# Minibinder design against an iron-containing alcohol dehydrogenase

The target was an iron-containing alcohol dehydrogenase from Gammaproteobacteria.

Target sequence: GYVHSMAHQLGGVYDLAHGLCNAILLAEVSHFNAKQVPERFVDIAKAMGIDTAAMTQEQAVNAALEAIDGLSAAVGTKQRLADLGVTEDKLAFMAQNALNDACSLTNPRKASLEEIVAIFKARM

Starting minibinder sequence: MTLEEAAKRFAEYVGEEFDKEEAEELRKKMLEKGQSKHVFRGSVAILKVEPSFYYFLRYVFLGKN

Co-folded model of the target and the binder:
């Protein structure tokens, strides 16, 4: 999916640790993907122990996304890409290469170039 | 899905051999490091949506890049 293909670009261009890049991007890519596969994020919420019985689907999805953000924060992977040396002038280059990566074919929601750039920018 | 099943799908996804010992070590370290059952189960549910989340778990719990 896009987490992997985007992380590969960060690692290749900026020599950043691949696992860290995956962790930094997970929450934002999850926000993007939840628009396409909300039922899977309801399942994530339930697995994380969130009581969804009185929630709408939208509420349960949002709870799952907040929990994923919280997981990233709790384990220390909420670094800003700008603080790691990533620059805005290379975002479009990396986004295009990420979209051309075969691993992007498995992402549940198809993104435009602008949407991938926006995901990078959200983590700057 | 179990962590072992997720690790098998991850190996196929990246074109690597399945490493059962790594998957078991990861499972043990997640439980030992005070992660609740809910965080563990939640992580497996995330792997169903994003197999590359396995790289996150390897980095955080095993110190692997």
């Amino acid at each position: 999916g896009y987490v992997h293909s985007m992380a590969h670009q960060l690692g290749g261009v900026y020599d950043l640790a691949h696992g860290l890049c995956n962790a930094i991007l997970l929450a934002e890519v999850s926000h993007f993907n939840a628009k396409q596969v909300p039922e899977r994020f309801v399942d994530i919420a339930k697995a994380m122990g969130i009581d969804t019985a009185a929630m709408t689907q939208e509420q349960a999805v949002n709870a799952a996304l907040e929990a994923i953000d919280g997981l990233s924060a709790a384990v220390g992977t909420k670094q800003r890409l700008a603080d790691l040396g990533v620059t805005e002038d290379k975002l479009a280059f990396m986004a295009q290469n990420a979209l051309n990566d075969a691993c992007s074919l498995t992402n549940p929601r198809k993104a435009s170039l602008e949407e991938i750039v926006a995901i990078f920018k959200a983590r700057m | 899905m179990t962590l072992e099943e997720a690790a098998k799908r991850f190996a196929e996804y990246v074109g690597e051999e399945f490493d059962k010992e790594e998957a078991e070590e990861l499972r043990k370290k997640m439980l030992e490091k005070g992660q609740s059952k809910h965080v563990f189960r939640g992580s497996v549910a995330i792997l169903k949506v994003e197999p590359s989340f396995y790289y996150f778990l390897r980095y955080v719990f095993l110190g692997k890049n």

All structures and binding outcomes described here were computed rather than measured.

1. The Y55I variant showed essentially unchanged predicted binding. In binder helix 4, Y55 had rested against target H4, H18 and N22. Isoleucine kept H18 and N22 but lost H4, and binder I46 lost target I68. The aromatic ring therefore appeared dispensable. The starting design remained the parent sequence.

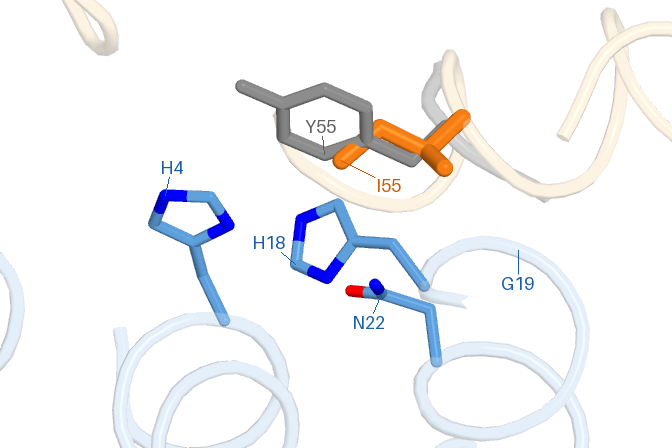
Y55I with target H4, H18, G19 and N22, showing the old side chain in gray, the new one in orange and target residues in blue. The close-ups each come from a single predicted structure, whose polar contacts are dashed; some don't hold up in repeat predictions, and the text doesn't count them.

2. Predicted affinity after E50Q was about the same. Binder loop residue E50 had touched target V3, whereas glutamine formed a hydrogen bond to target S30 instead. Removing the charge and exchanging these contacts brought no evident benefit, and E50 was retained.

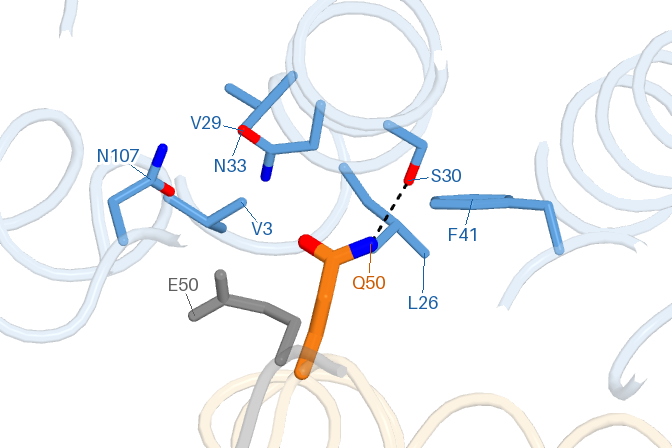
E50Q with target V3, L26, S30 and nearby residues.

3. For Q35F, the computed binding outlook was strongly positive. Q35, in a binder loop, had made no lasting contact with the target. Phenylalanine reached target L71, and binder E50 gained contact with target L26. Covering a hydrophobic helix surface with an aromatic ring probably accounted for the gain. Q35F entered the parent sequence.

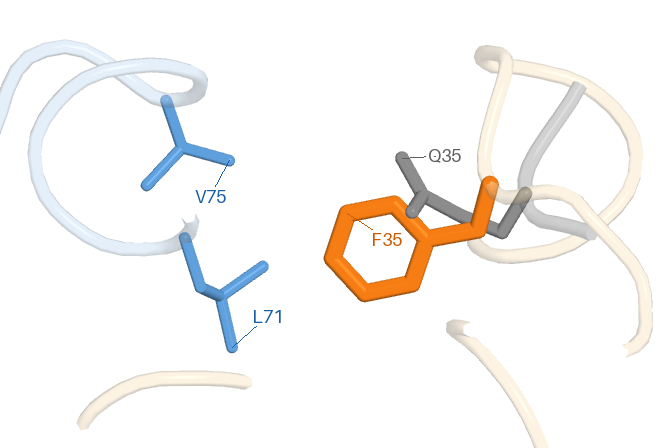
Q35F with target L71 and V75.

4. The complex bearing I46A was predicted to be much looser than with the parent sequence. I46, in binder helix 3, had nestled against target L26, I44 and I68, while alanine only grazed I44. Shortening the side chain probably left this hydrophobic patch poorly filled. The mutation was dropped.

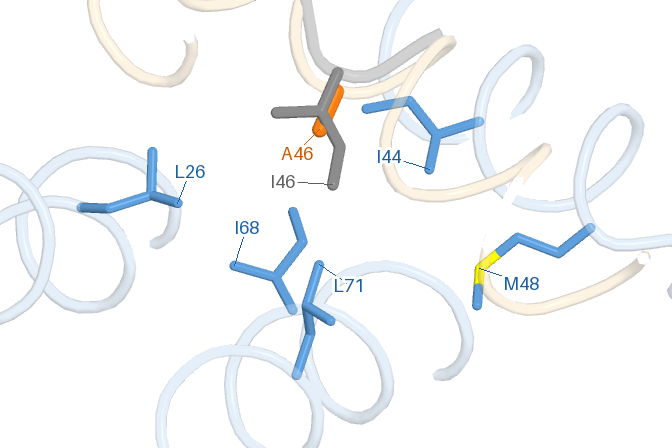
I46A with target L26, I44, M48, I68 and L71.

5. The S52A/F56L variant showed far better predicted binding. In binder helix 4, S52 had touched target H4 and hydrogen-bonded to N22; alanine lost that bond and contacted V3 and H4. Binder F56 had met target A23, L71, V75 and T77, of which leucine kept only A23. Binder Y13 and I46 also lost target H4 and L26, respectively. These changes, mostly losses, did not explain the gain, and neither mutation could be credited alone. Both joined the parent sequence.

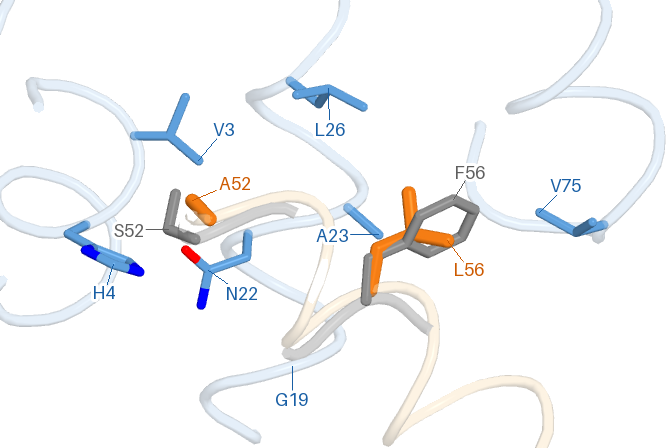
S52A and F56L with target V3, H4, G19, N22, A23, L26 and V75.

6. Modelled affinity after P51W and Y59F was little changed. In binder helix 4, tryptophan reached target H4, where proline had lacked a consistent contact. F59 preserved the tyrosine's contacts with target G19 and L20 and added A17. The extra contacts offered no net advantage, and neither mutation was kept.

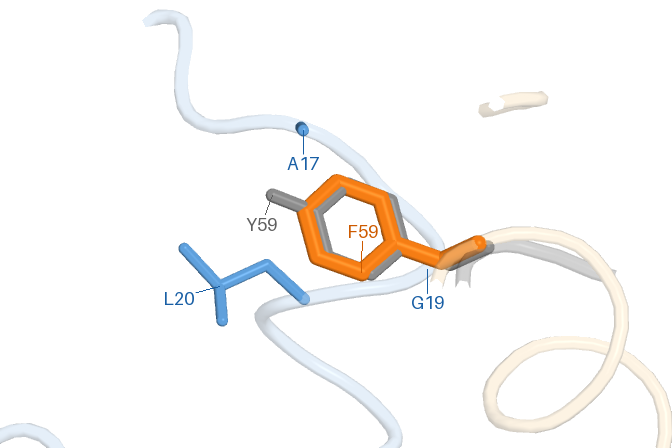
Y59F with target A17, G19 and L20.

7. For G42M with V60R, the predicted outlook was strongly negative. G42 in binder helix 3 had only brushed target A47 and M48, whereas methionine met M48, A67 and L71. In helix 4, R60 touched target V75 as valine had. Binder L56 gained target V75, and binder H38 lost target G49. Crowding at position 42 or a charge beside hydrophobic V75 could have been responsible. Both mutations were discarded.

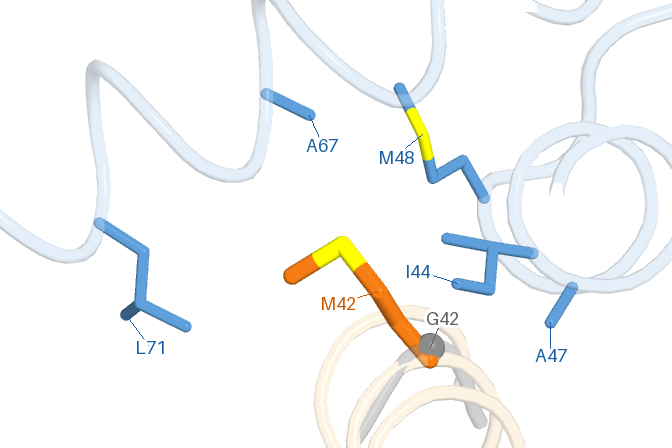
G42M with target I44, A47, M48, A67 and L71.

8. The complex bearing A45V was predicted to be tighter than with the parent sequence. A45 in binder helix 3 had reached only target I44, while valine also covered D43 and A47. Its additional methyl groups probably improved the fit along this target helix. A45V was carried forward.

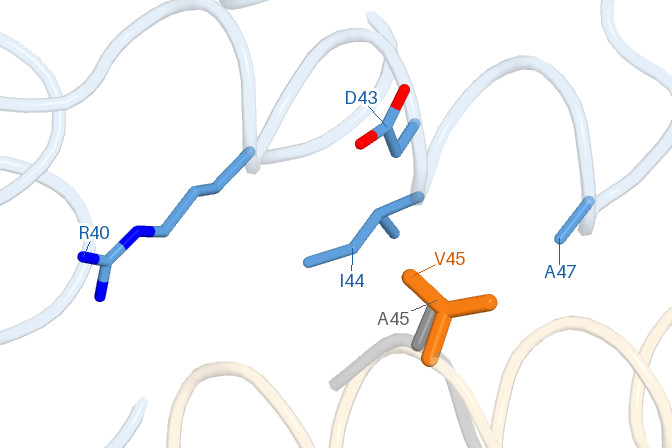
A45V with target R40, D43, I44 and A47.

9. The I46T variant showed much poorer predicted binding. Threonine kept the isoleucine's contact with target I44 but lost I68, and binder N65 lost its hydrogen bond to the backbone of target H18. Together with I46A, this suggested that position 46 needed a sizeable nonpolar side chain. I46 stayed.

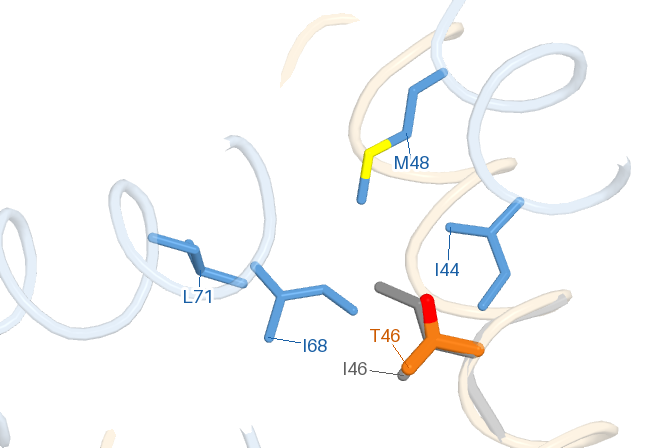
I46T with target I44, M48, I68 and L71.

10. Expected affinity after A52T was sharply reduced. A52 in binder helix 4 had sat against target V3, but the variant could not be placed reliably on the target, leaving its contacts unknown. A branched side chain may have been too bulky here. The mutation was rejected.

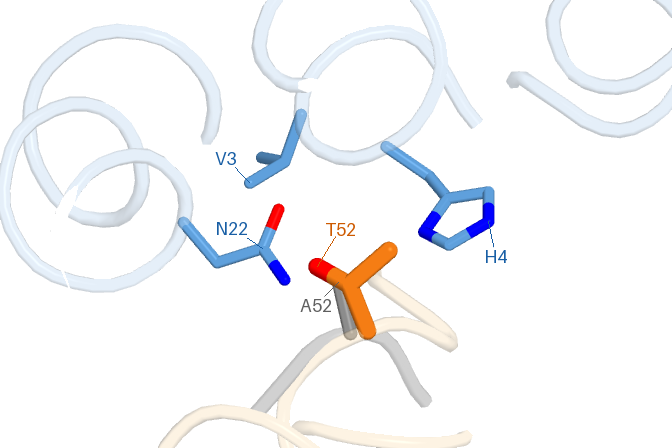
A52T with target V3, H4 and N22.

11. For G42A, the computed outlook was strongly negative. Alanine pressed against target A47 and M48, which glycine had merely skimmed, and binder I46 lost target I68. Even a methyl group may have held binder helix 3 away from the target, an inference consistent with the earlier variant containing G42M. Glycine was retained.

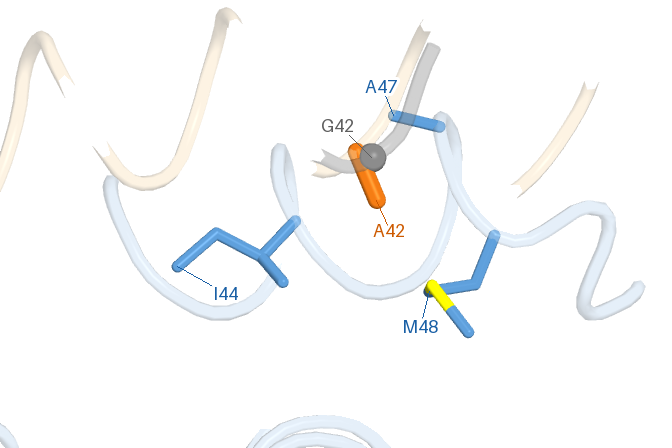
G42A with target I44, A47 and M48.

12. The complex bearing F35L and A52F was predicted to be far looser than with the parent sequence. Binder F35 had covered target L71 and V75, and binder A52 had met target V3. The variant had no dependable bound arrangement. Excess bulk at position 52 would agree with A52T, although F35L might also have contributed. Neither was adopted.

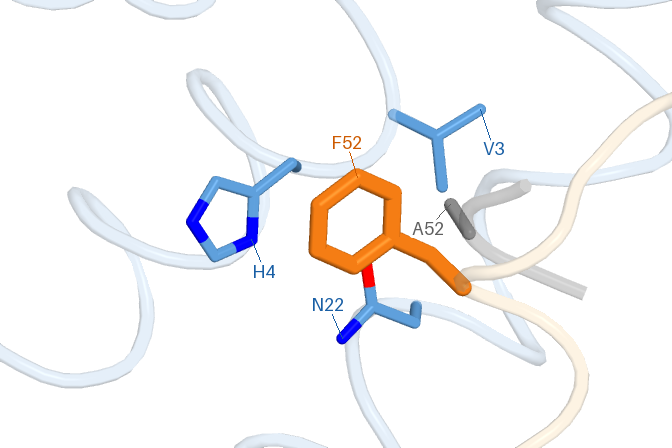
A52F with target V3, H4 and N22.

13. The A52D variant showed much poorer predicted binding. Aspartate kept the contact with target V3, added H4 and hydrogen-bonded to the H4 backbone. The cost of fitting a larger, charged group into a confined site probably outweighed that bond. Alanine remained in the parent sequence.

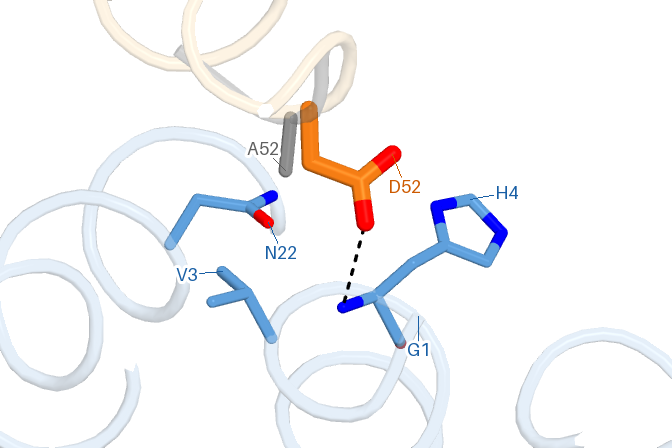
A52D with target G1, V3, H4 and N22.

14. Predicted affinity after V49Q was reduced. V49 in binder helix 3 had lain against target R40, F41 and I44. Glutamine touched only R40, hydrogen-bonding to its backbone, and binder E50 lost target L26. The polar bond apparently did not make up for the lost hydrophobic contacts, so V49 stayed.

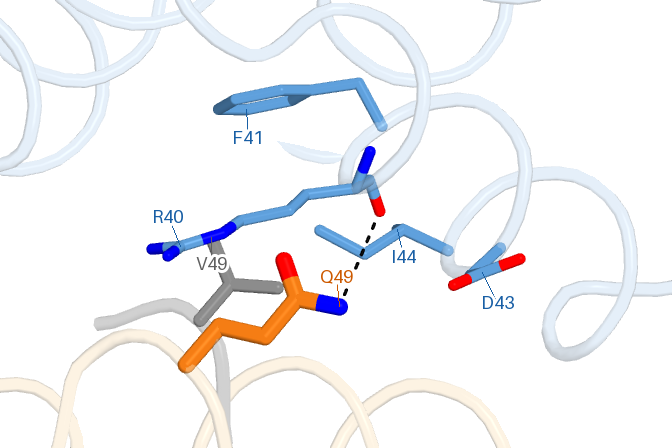
V49Q with target R40, F41, D43 and I44.

15. For R41W with V49K, the modelled outlook was negative. In binder helix 3, W41 touched target A47 just as arginine had. K49 kept target R40 and formed a salt bridge with D43, but gave up F41 and I44, while binder I46 lost target I68. As with V49Q, lost hydrophobic contact was a plausible cause. The pair was dropped.

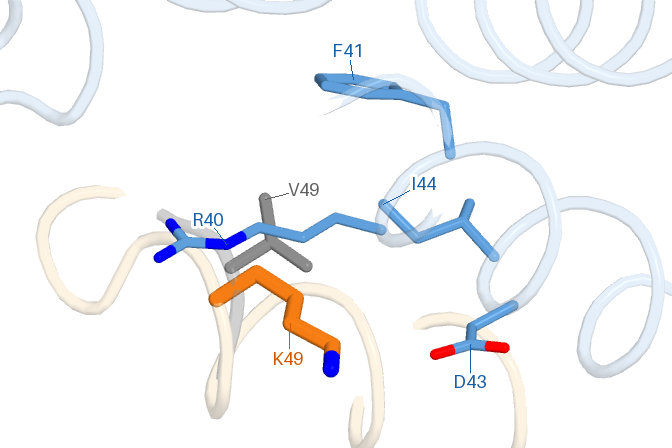
V49K with target R40, F41, D43 and I44.

16. The complex bearing F53K and N65D was predicted to be much looser than with the parent sequence. F53 in binder helix 4 had contacted target L26 and L71. The binder's terminal N65 had touched target A17 and hydrogen-bonded to the H18 backbone. No trustworthy placement emerged for the variant. Lysine would be expected to suit the leucines poorly, but its effect could not be separated from that of N65D. Neither was kept.

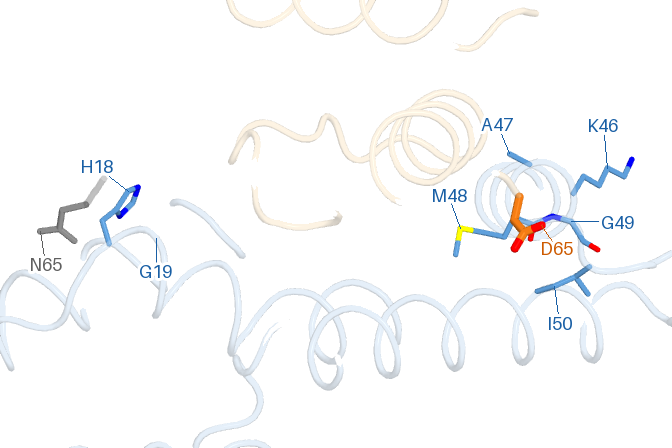
N65D, with the variant superimposed on the earlier design's pose, shown with target H18, G19 and K46 to I50.

17. The V45I/N65D variant showed far poorer predicted binding. Like valine, binder I45 contacted target D43, I44 and A47. Binder D65 kept the asparagine's interactions, adding close contact with target H18 and a hydrogen bond to the G19 backbone. The contacts did not explain the decline; extra bulk at 45 or the new charge at 65 may have mattered. Both were discarded.

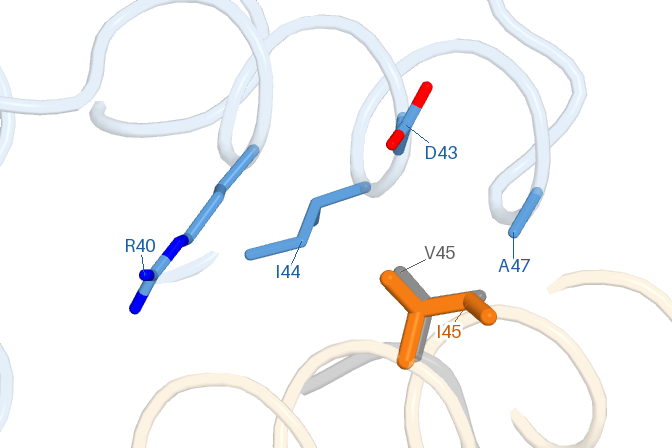
V45I with target R40, D43, I44 and A47.

18. Computed affinity after R41W alone was about the same. Tryptophan, like arginine, leaned on target A47. This tolerance pointed to V49K as the likely source of the loss in variant 15. The parent sequence was left unchanged.

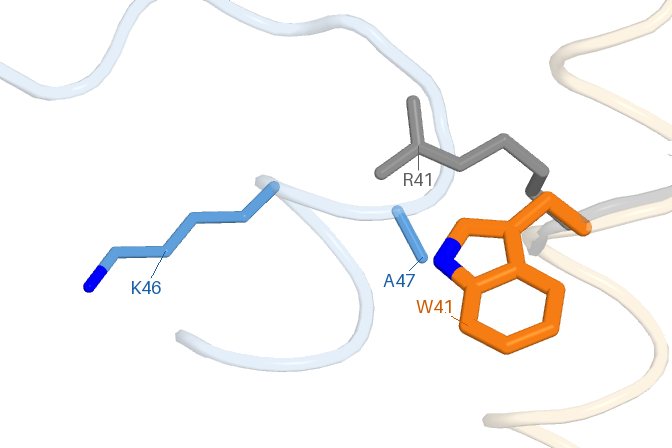
R41W with target K46 and A47.

The best design overall carried Q35F, A45V, S52A and F56L. It was predicted to bind far better than the starting design, and its interface was modelled with confidence.

Final sequence: MTLEEAAKRFAEYVGEEFDKEEAEELRKKMLEKGFSKHVFRGSVVILKVEPAFYYLLRYVFLGKN

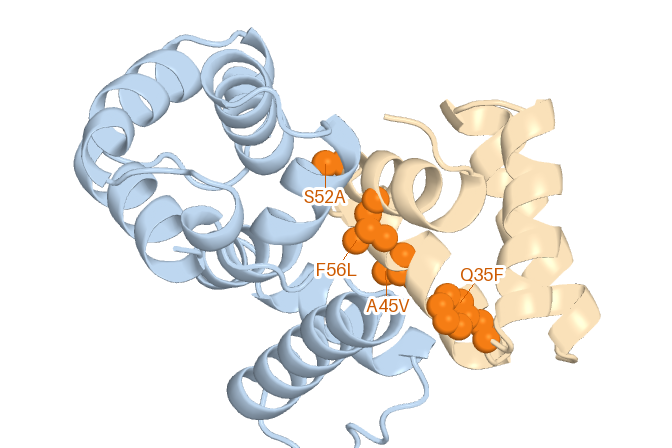
The final complex, with the target in pale blue, the binder in pale orange and side chains that differ from the start as orange spheres.

The predictions favored a largely hydrophobic interface built on binder helices 3 and 4, extended by loop residue F35 against target L71 and V75. In helix 3, they favored V45 over alanine against target D43, I44 and A47, I46 against target I44 and I68, and V49 against target R40, F41 and I44. In helix 4, they favored a small A52 beside target V3, introduced together with L56 beside target A23. Binder F53 and V60 supplied further nonpolar contacts, although neither was varied alone. Binder positions 41, 50 and 55 tolerated the mutations tried, as did 51 and 59 when changed together.

The predictions disfavored enlarging binder G42 or A52, shortening I46, and placing polar or charged side chains at 49. Variants with new charges at 53, 60 or 65 also fared badly, though always alongside another mutation. Overall, the models favored nonpolar side chains sized to the available space over added hydrogen bonds or salt bridges.